User: The target is a germin-like protein from Pentapetalae.

Target sequence: MGNTSNNVGSDVTPVTVAELPGLNTFGISMARIDFAPMGINPPHTHPRATEILTVIEGTILVGFVTSNPENRLITKVLEKGDVFVFPEGLIHFQKNHGNGYAIALGALSSQNPGVITIANVVFGSNPDIAADILAKAFQIDINVVYQIQSKF

Starting minibinder: SKYNAFEQEIFETALRLLRAALKLRGYNPDDKKKNPLEFTRNGKKIEKVFKISDEEDLEEFTEIIVDKLLS

The two are predicted to dock like this:
């Protein structure tokens, strides 16, 4: 079981070419996702892969958002053994829907799928994206931007 | 098997997902004529070339992946 004692309540154990060099030229990777009660895997994307996810233990709310201009949210609550597909590049997320721990297993169509966790890259980049850009983009008070950036 | 009941479920699920991911990549492990993809155990030193059309090879490779997933 991964360490779910963190701000989001989930932990990803990846197996990509970084963890298993033998995946080189094989073109797939896998990951295990562990969720504490109330845990989420926050909005993120895999820039170089489609992901097939199934539930090992518990029940998991999953979803992705389609590209602009439609921005359609597509969700489903998965039971043990159910399968769901996150199309390459689309922003997606998961949430533990049950009261116990949950476990999912993902297979990805790349040996190096990449991960862009939206909040971490937008608010926690090094150096920071200028707060006035983010305040305008998110339509929020610039002081709220500073507050968010201080947490990443 | 070397896996307890929970670990065995992960292994069987991983094998099923691996097959599905290969199909997403355009490889069919059940079609030996159309699946030339070969792989090595560690990428740096060839101990064995695994063929995706060989069920025992695919299961052995899945086990290697699962051991990392369980670690």
């Amino acid at each position: 079981m991964g360490n779910t004692s963190n701000n989001v309540g989930s932990d990803v154990t990846p197996v990509t070419v970084a963890e298993l060099p033998g995946l080189n030229t094989f073109g797939i990777s896998m990951a295990r996702i562990d969720f504490a009660p109330m845990g989420i895997n926050p909005p993120h994307t895999h820039p170089r892969a489609t992901e097939i996810l199934t539930v090992i233990e518990g029940t998991i709310l999953v979803g992705f958002v389609t590209s602009n201009p439609e921005n359609r949210l597509i969700t489903k609550v998965l039971e043990k053994g159910d399968v769901f597909v996150f199309p390459e590049g689309l922003i997606h997320f998961q949430k533990n829907h049950g009261n116990g721990y949950a476990i999912a297993l993902g297979a990805l169509s790349s040996q190096n799928p990449g991960v862009i966790t939206i909040a971490n890259v937008v608010f926690g980049s090094n150096p920071d994206i200028a707060a006035d850009i983010l305040a305008k983009a998110f339509q929020i008070d610039i002081n709220v931007v500073y507050q968010i950036q201080s947490k990443f | 098997s070397k896996y307890n009941a929970f670990e065995q479920e992960i292994f069987e699920t991983a094998l099923r997902l691996l097959r599905a991911a290969l199909k997403l990549r355009g490889y069919n492990p059940d079609d030996k004529k159309k699946n030339p993809l070969e792989f090595t155990r560690n990428g740096k030193k060839i101990e064995k070339v695994f063929k995706i059309s060989d069920e025992e090879d695919l299961e052995e490779f899945t086990e290697i992946i699962v051991d990392k997933l369980l670690s």

Reply: Every structure and outcome here is a model's prediction, with no binding measurements behind it.

User: Does I65->T make the binder stick better to the target?

Reply: No, predicted binding is far worse. I65, on the binder's second helix, rests against target V15, L23 and M30. With threonine, the model cannot place the binder reliably. A smaller side chain bearing a hydroxyl probably suits this greasy patch poorly.

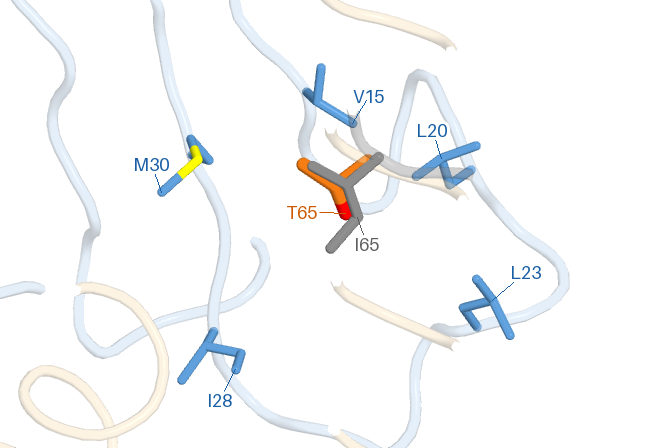
I65->T, with the old side chain in gray, the new one in orange, and target V15, L20, L23, I28 and M30 in blue. Here and below, any dashes link polar atoms that lie close in one sampled model; the text goes by what most predictions agree on, which may be fewer bonds.

User: Can I order A14->E without worrying about losing binding?

Reply: No, predicted binding drops sharply. A14, on the binder's first helix, lies against target M30, and the glutamate mutant has no dependable binding position. Added bulk and a buried charge are both plausible causes.

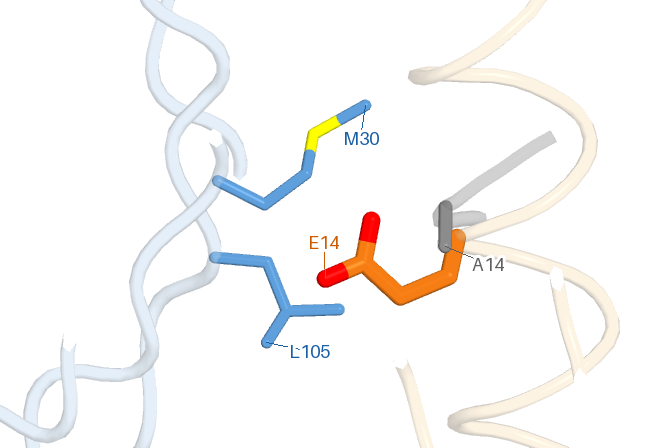
A14->E beside target M30 and L105.

User: What's the binding outcome of N42->L?

Reply: A large predicted reduction. Binder loop residue N42 only grazes target P21 and G22, and leucine makes no lasting contact. The binder shifts, and its first helix trades contacts: binder L22, for example, leaves target F26, while binder L18 reaches target M30. The local contacts don't explain so large an effect.

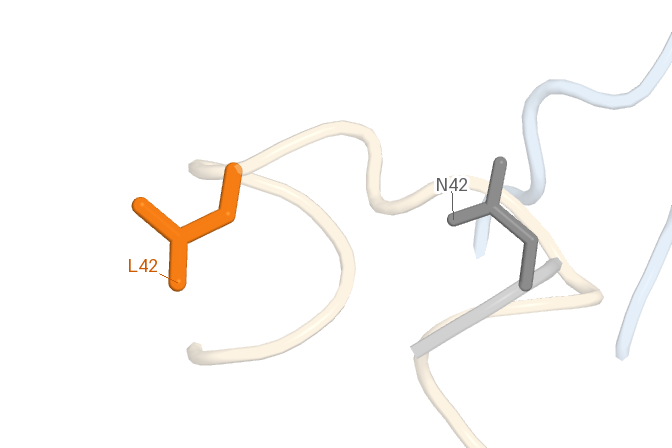
N42->L, with the old binder overlaid on the new pose and no target residue near enough to draw.

User: Assuming L70->Y were built, would it beat the current lead?

Reply: Probably not; it is predicted to fall short. Near the end of the binder's second helix, tyrosine leans on target R32, which leucine only brushes. However, binder F6 loses target I103, and binder L22 and L37 lose target F26. The ring may gain its contact at the expense of the wider fit.

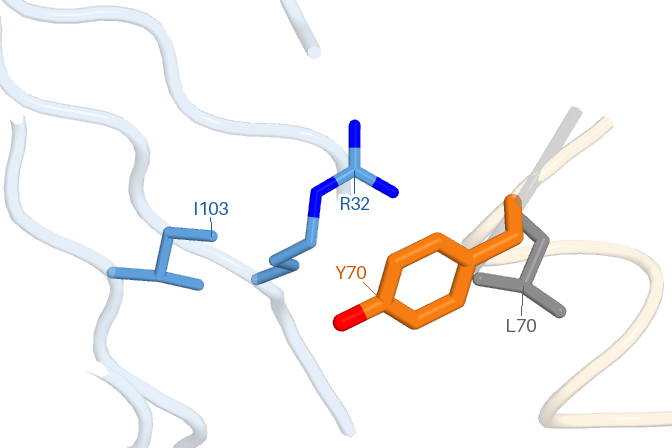
L70->Y beside target R32 and I103.

User: Characterise the binding outcome of L69->S.

Reply: Severely impaired, according to the prediction. From the second helix, binder L69 nestles among target V15, M30, A31, R32 and L105, with a backbone hydrogen bond to R32. Serine leaves the binder's placement uncertain, presumably because it is too small and polar to fill that largely hydrophobic site.

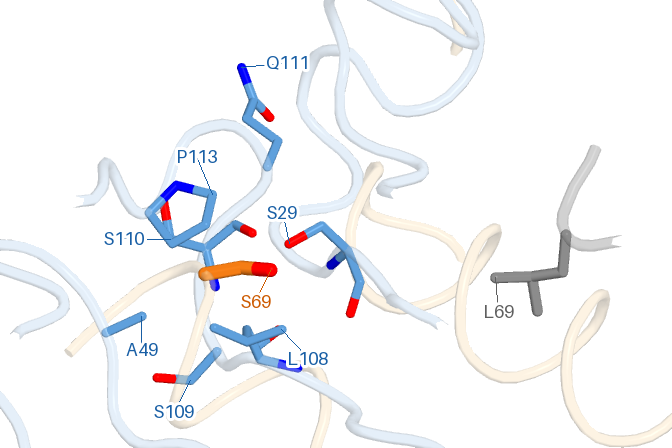
L69->S, with the mutant overlaid on the earlier design's pose and target S29, A49, L108, S109, S110, Q111 and P113 drawn.

User: In the model, does L24->A tighten or loosen the complex?

Reply: It loosens the modelled complex. L24, on the binder's first helix, covers target T50 and I52, and alanine keeps neither contact. Binder R25 gains a hydrogen bond to the backbone of target S109, but binder F6 and A21 lose target I56 and I28, respectively. Alanine seems too short here.

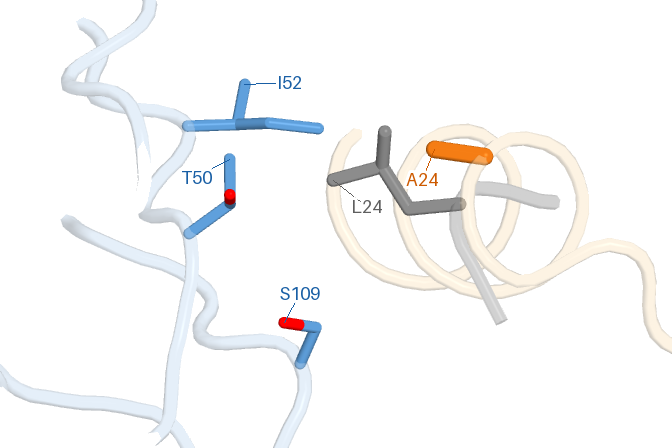
L24->A beside target T50, I52 and S109.

User: Does E38->Y + I64->R improve the binder's hold?

Reply: No, it worsens predicted binding. E38, on the binder's first strand, skims target T25, while tyrosine finds no stable partner. On the second helix, I64 sits against target L20, which arginine hardly reaches. Losing that hydrophobic contact could matter, but the replacements' effects cannot be separated.

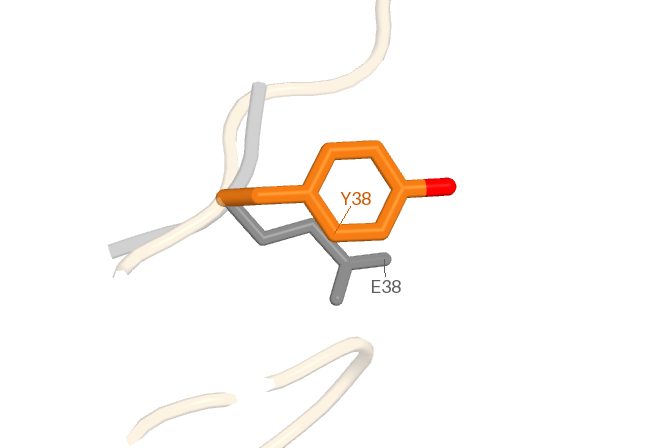
E38->Y, with no target residue near enough to draw.

User: Can I order E9->D + A14->I and expect to keep binding?

Reply: No, binding is expected to fall steeply. On the binder's first helix, E9 forms a salt bridge with target K80 and A14 meets target M30; the mutant has no trustworthy docked arrangement. Aspartate shortens the acid's reach, and isoleucine may crowd M30. Crowding would also fit A14->E, though either replacement could be responsible here.

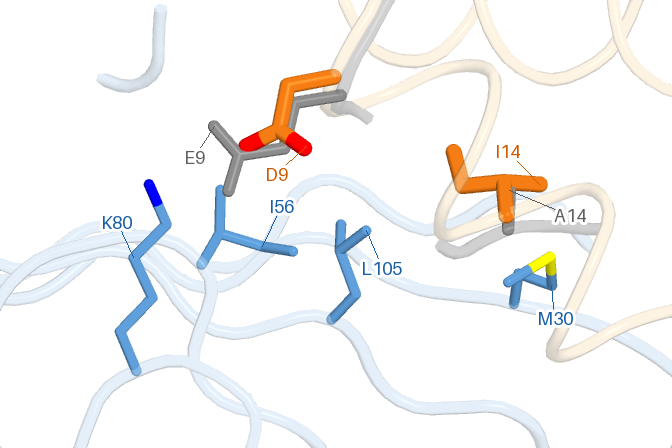
E9->D + A14->I beside target M30, I56, K80 and L105.

User: What's the binding outcome of L24->V?

Reply: A predicted reduction. Like alanine, valine gives up target T50 and I52. Binder L17 also loses target G106, and binder R25 loses target S109. Being hydrophobic is apparently not enough without leucine's length.

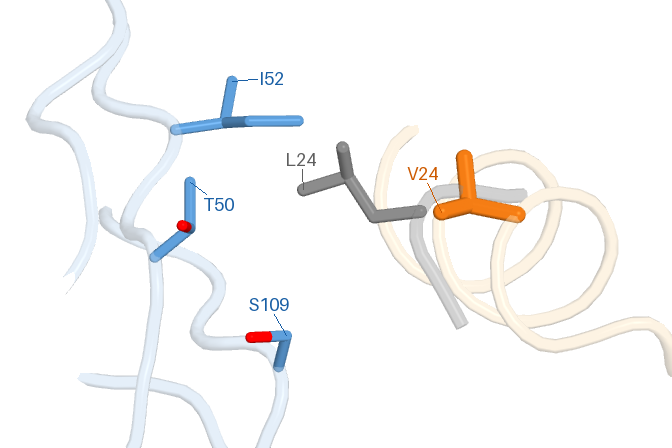
L24->V beside target T50, I52 and S109.

User: Would R25->H, if built, outdo the current lead?

Reply: Probably not; the prediction puts it far behind. R25, on the binder's first helix, hydrogen-bonds to the backbone of target F26 and G27. Histidine still lies against target G27 and S109 but loses those bonds, and surrounding contacts rearrange. This target loop likely needs arginine's long reach and hydrogen-bond donors.

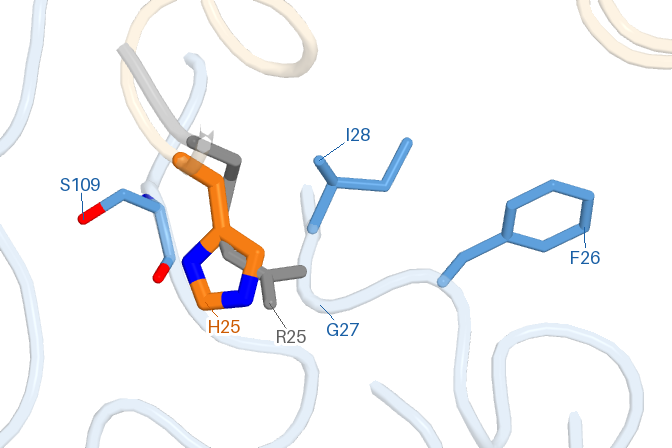
R25->H beside target F26, G27, I28 and S109.

User: How would you characterise L17->I?

Reply: Predicted binding is impaired. In the middle of the binder's first helix, both side chains touch target M30, T54, L105, G106 and A107, so the contacts don't explain the loss. Isoleucine branches closer to the backbone, which may suit the helix or the site less well.

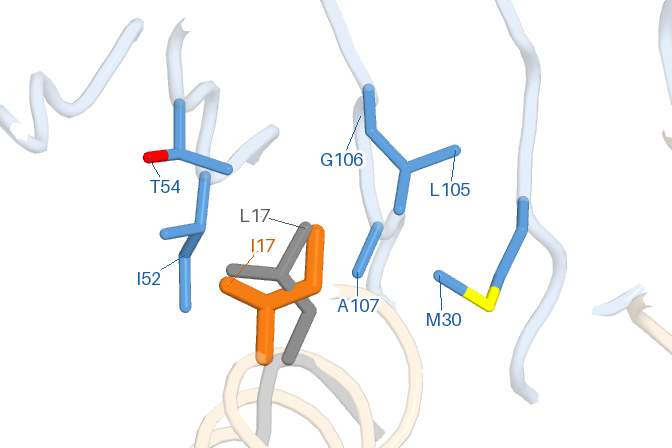
L17->I beside target M30, I52, T54, L105, G106 and A107.

User: Does L17->M tighten or loosen the modelled complex?

Reply: It loosens it, in the model. Methionine keeps leucine's partners and adds target I52. Elsewhere, binder Y27 and L37 gain contacts, while binder F6, A21 and L22 lose some. Together with isoleucine, this suggests that leucine's particular shape matters more than touching extra residues.

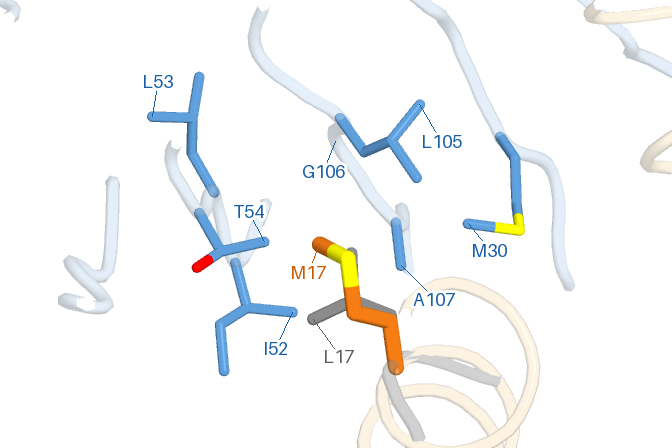
L17->M beside target M30, I52, L53, T54, L105, G106 and A107.

User: Does E38->D make the binder stick better?

Reply: No, predicted binding gets worse. Aspartate keeps the charge but loses the faint touch between the binder's first strand and target T25. That hardly explains the decline; aspartate's poorer fit to strands may contribute.

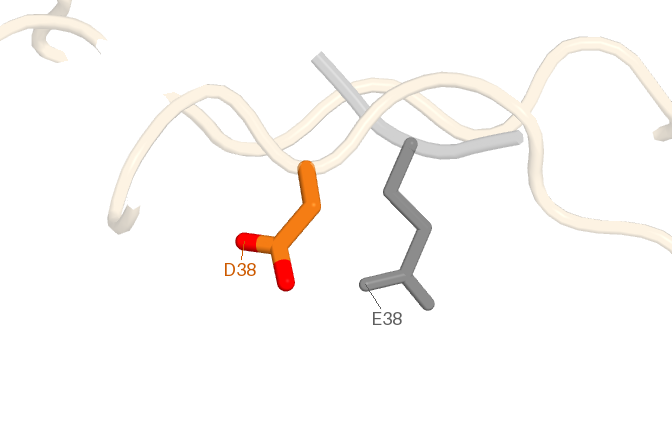
E38->D, with the old binder overlaid on the new pose and no target residue near enough to draw.

User: Can I order N35->R without putting binding at risk?

Reply: Going by the prediction, yes: binding should improve, and this mutant becomes the current lead. N35, on the binder's first strand, has no consistent target contact, whereas arginine lies against target F26. Binder Y27 also meets that residue and hydrogen-bonds to the backbone of target T25 and F26, although binder F6 loses target I56 and binder L22 loses target F26. Arginine's long, flat-ended side chain plausibly suits the aromatic ring.

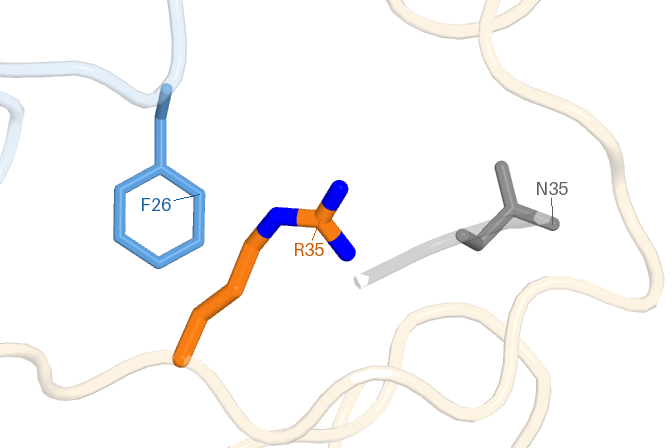
N35->R beside target F26, with the old binder overlaid on the new pose.

User: What's the binding outcome of L37->F?

Reply: A predicted improvement, so F37 joins R35 in the current lead. On the same binder strand, leucine touches target G22 and F26; phenylalanine keeps both and extends to target L20. Binder F6, F61 and I65 also pick up target I56, I28 and L23, respectively. The larger ring probably covers this hydrophobic surface more fully.

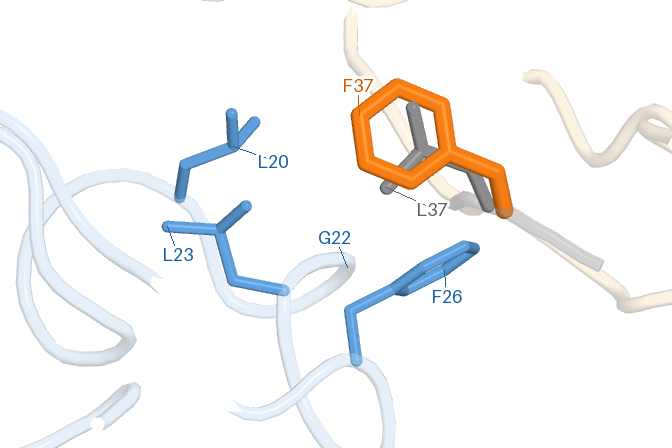
L37->F beside target L20, G22, L23 and F26.

User: Assuming F37->V + E38->H were built, would it beat the current lead?

Reply: Probably not; it is expected to trail. Valine retains target G22 and F26 but loses L20. Binder E38 only brushes target L20 and G22, while H38 makes a backbone-to-backbone hydrogen bond with G22. Contacts also reshuffle, with binder L17 leaving target M30. A preference for bulk at binder position 37 fits the previous mutant, but neither replacement is isolated.

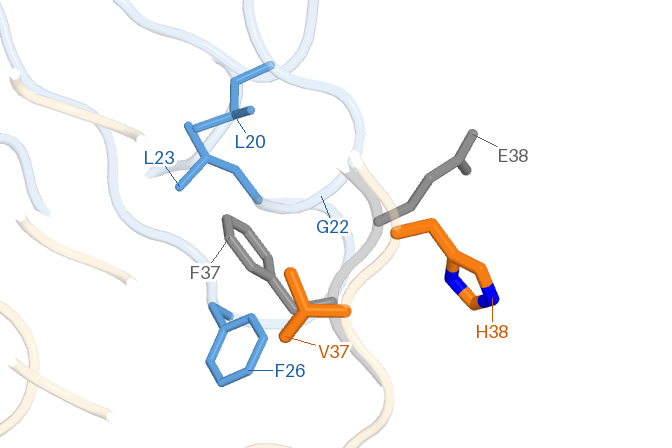
F37->V + E38->H beside target L20, G22, L23 and F26.

User: Characterise the binding outcome of N42->D + F50->I.

Reply: Improved predicted binding, and both replacements enter the current lead. Binder loop position 42 has no persistent target contact with either residue. On the binder's second strand, I50 meets target F26, which F50 does not. Binder I52 also regains that contact, while binder Y27 loses its hydrogen bond to target T25. A snugger fit around the ring is plausible, but the credit cannot be assigned to one replacement.

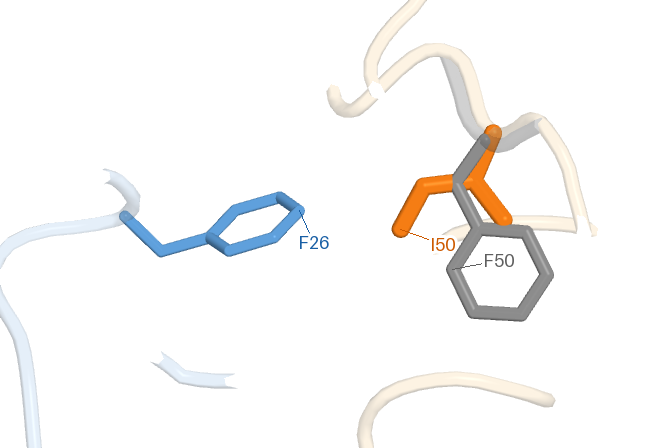
F50->I beside target F26.

User: Which design is best overall, and what does this target want from a binder?

Reply: The best carries N35->R + L37->F + N42->D + F50->I. It is predicted to bind far better than the start, with a confidently modelled interface.

Final sequence: SKYNAFEQEIFETALRLLRAALKLRGYNPDDKKKRPFEFTRDGKKIEKVIKISDEEDLEEFTEIIVDKLLS

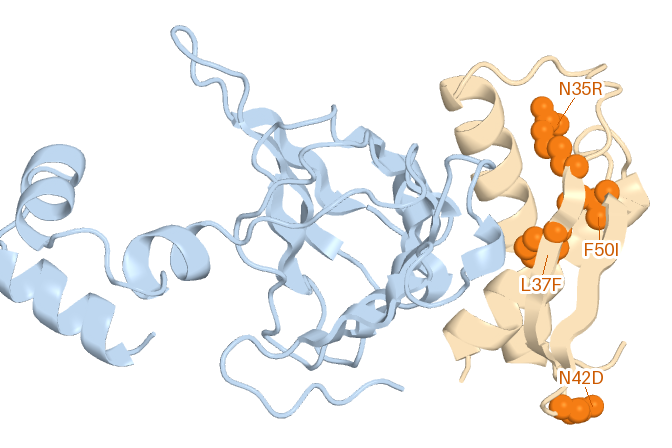
The whole final complex, with the target pale blue, the binder pale orange and the side chains that differ from the start as orange spheres.

The predictions favor well-fitted hydrophobic side chains over target V15, L23, M30 and L105 and the neighboring strands. On the binder, that means leucine at 17 and 69, isoleucine at 65 and a small alanine at 14, with leucine at 24 to reach target T50.

They also favor surrounding target F26, which every improving mutant touches through a replaced residue. Binder R35 lies against it, F37 spans it and target L20, and I50, introduced together with D42, adds further cover. Among polar contacts, binder R25 is favored for bonding to the target backbone at G27. The salt bridge from binder E9 to target K80 persists, though its value is never tested alone.

The predictions argue against small polar residues at binder positions 65 and 69, bulk or charge at 14, shorter side chains at 24 and 25, and even similar hydrophobic residues at 17. Peripheral positions need care too, since binder D38, L42 and Y70 each lower predicted binding.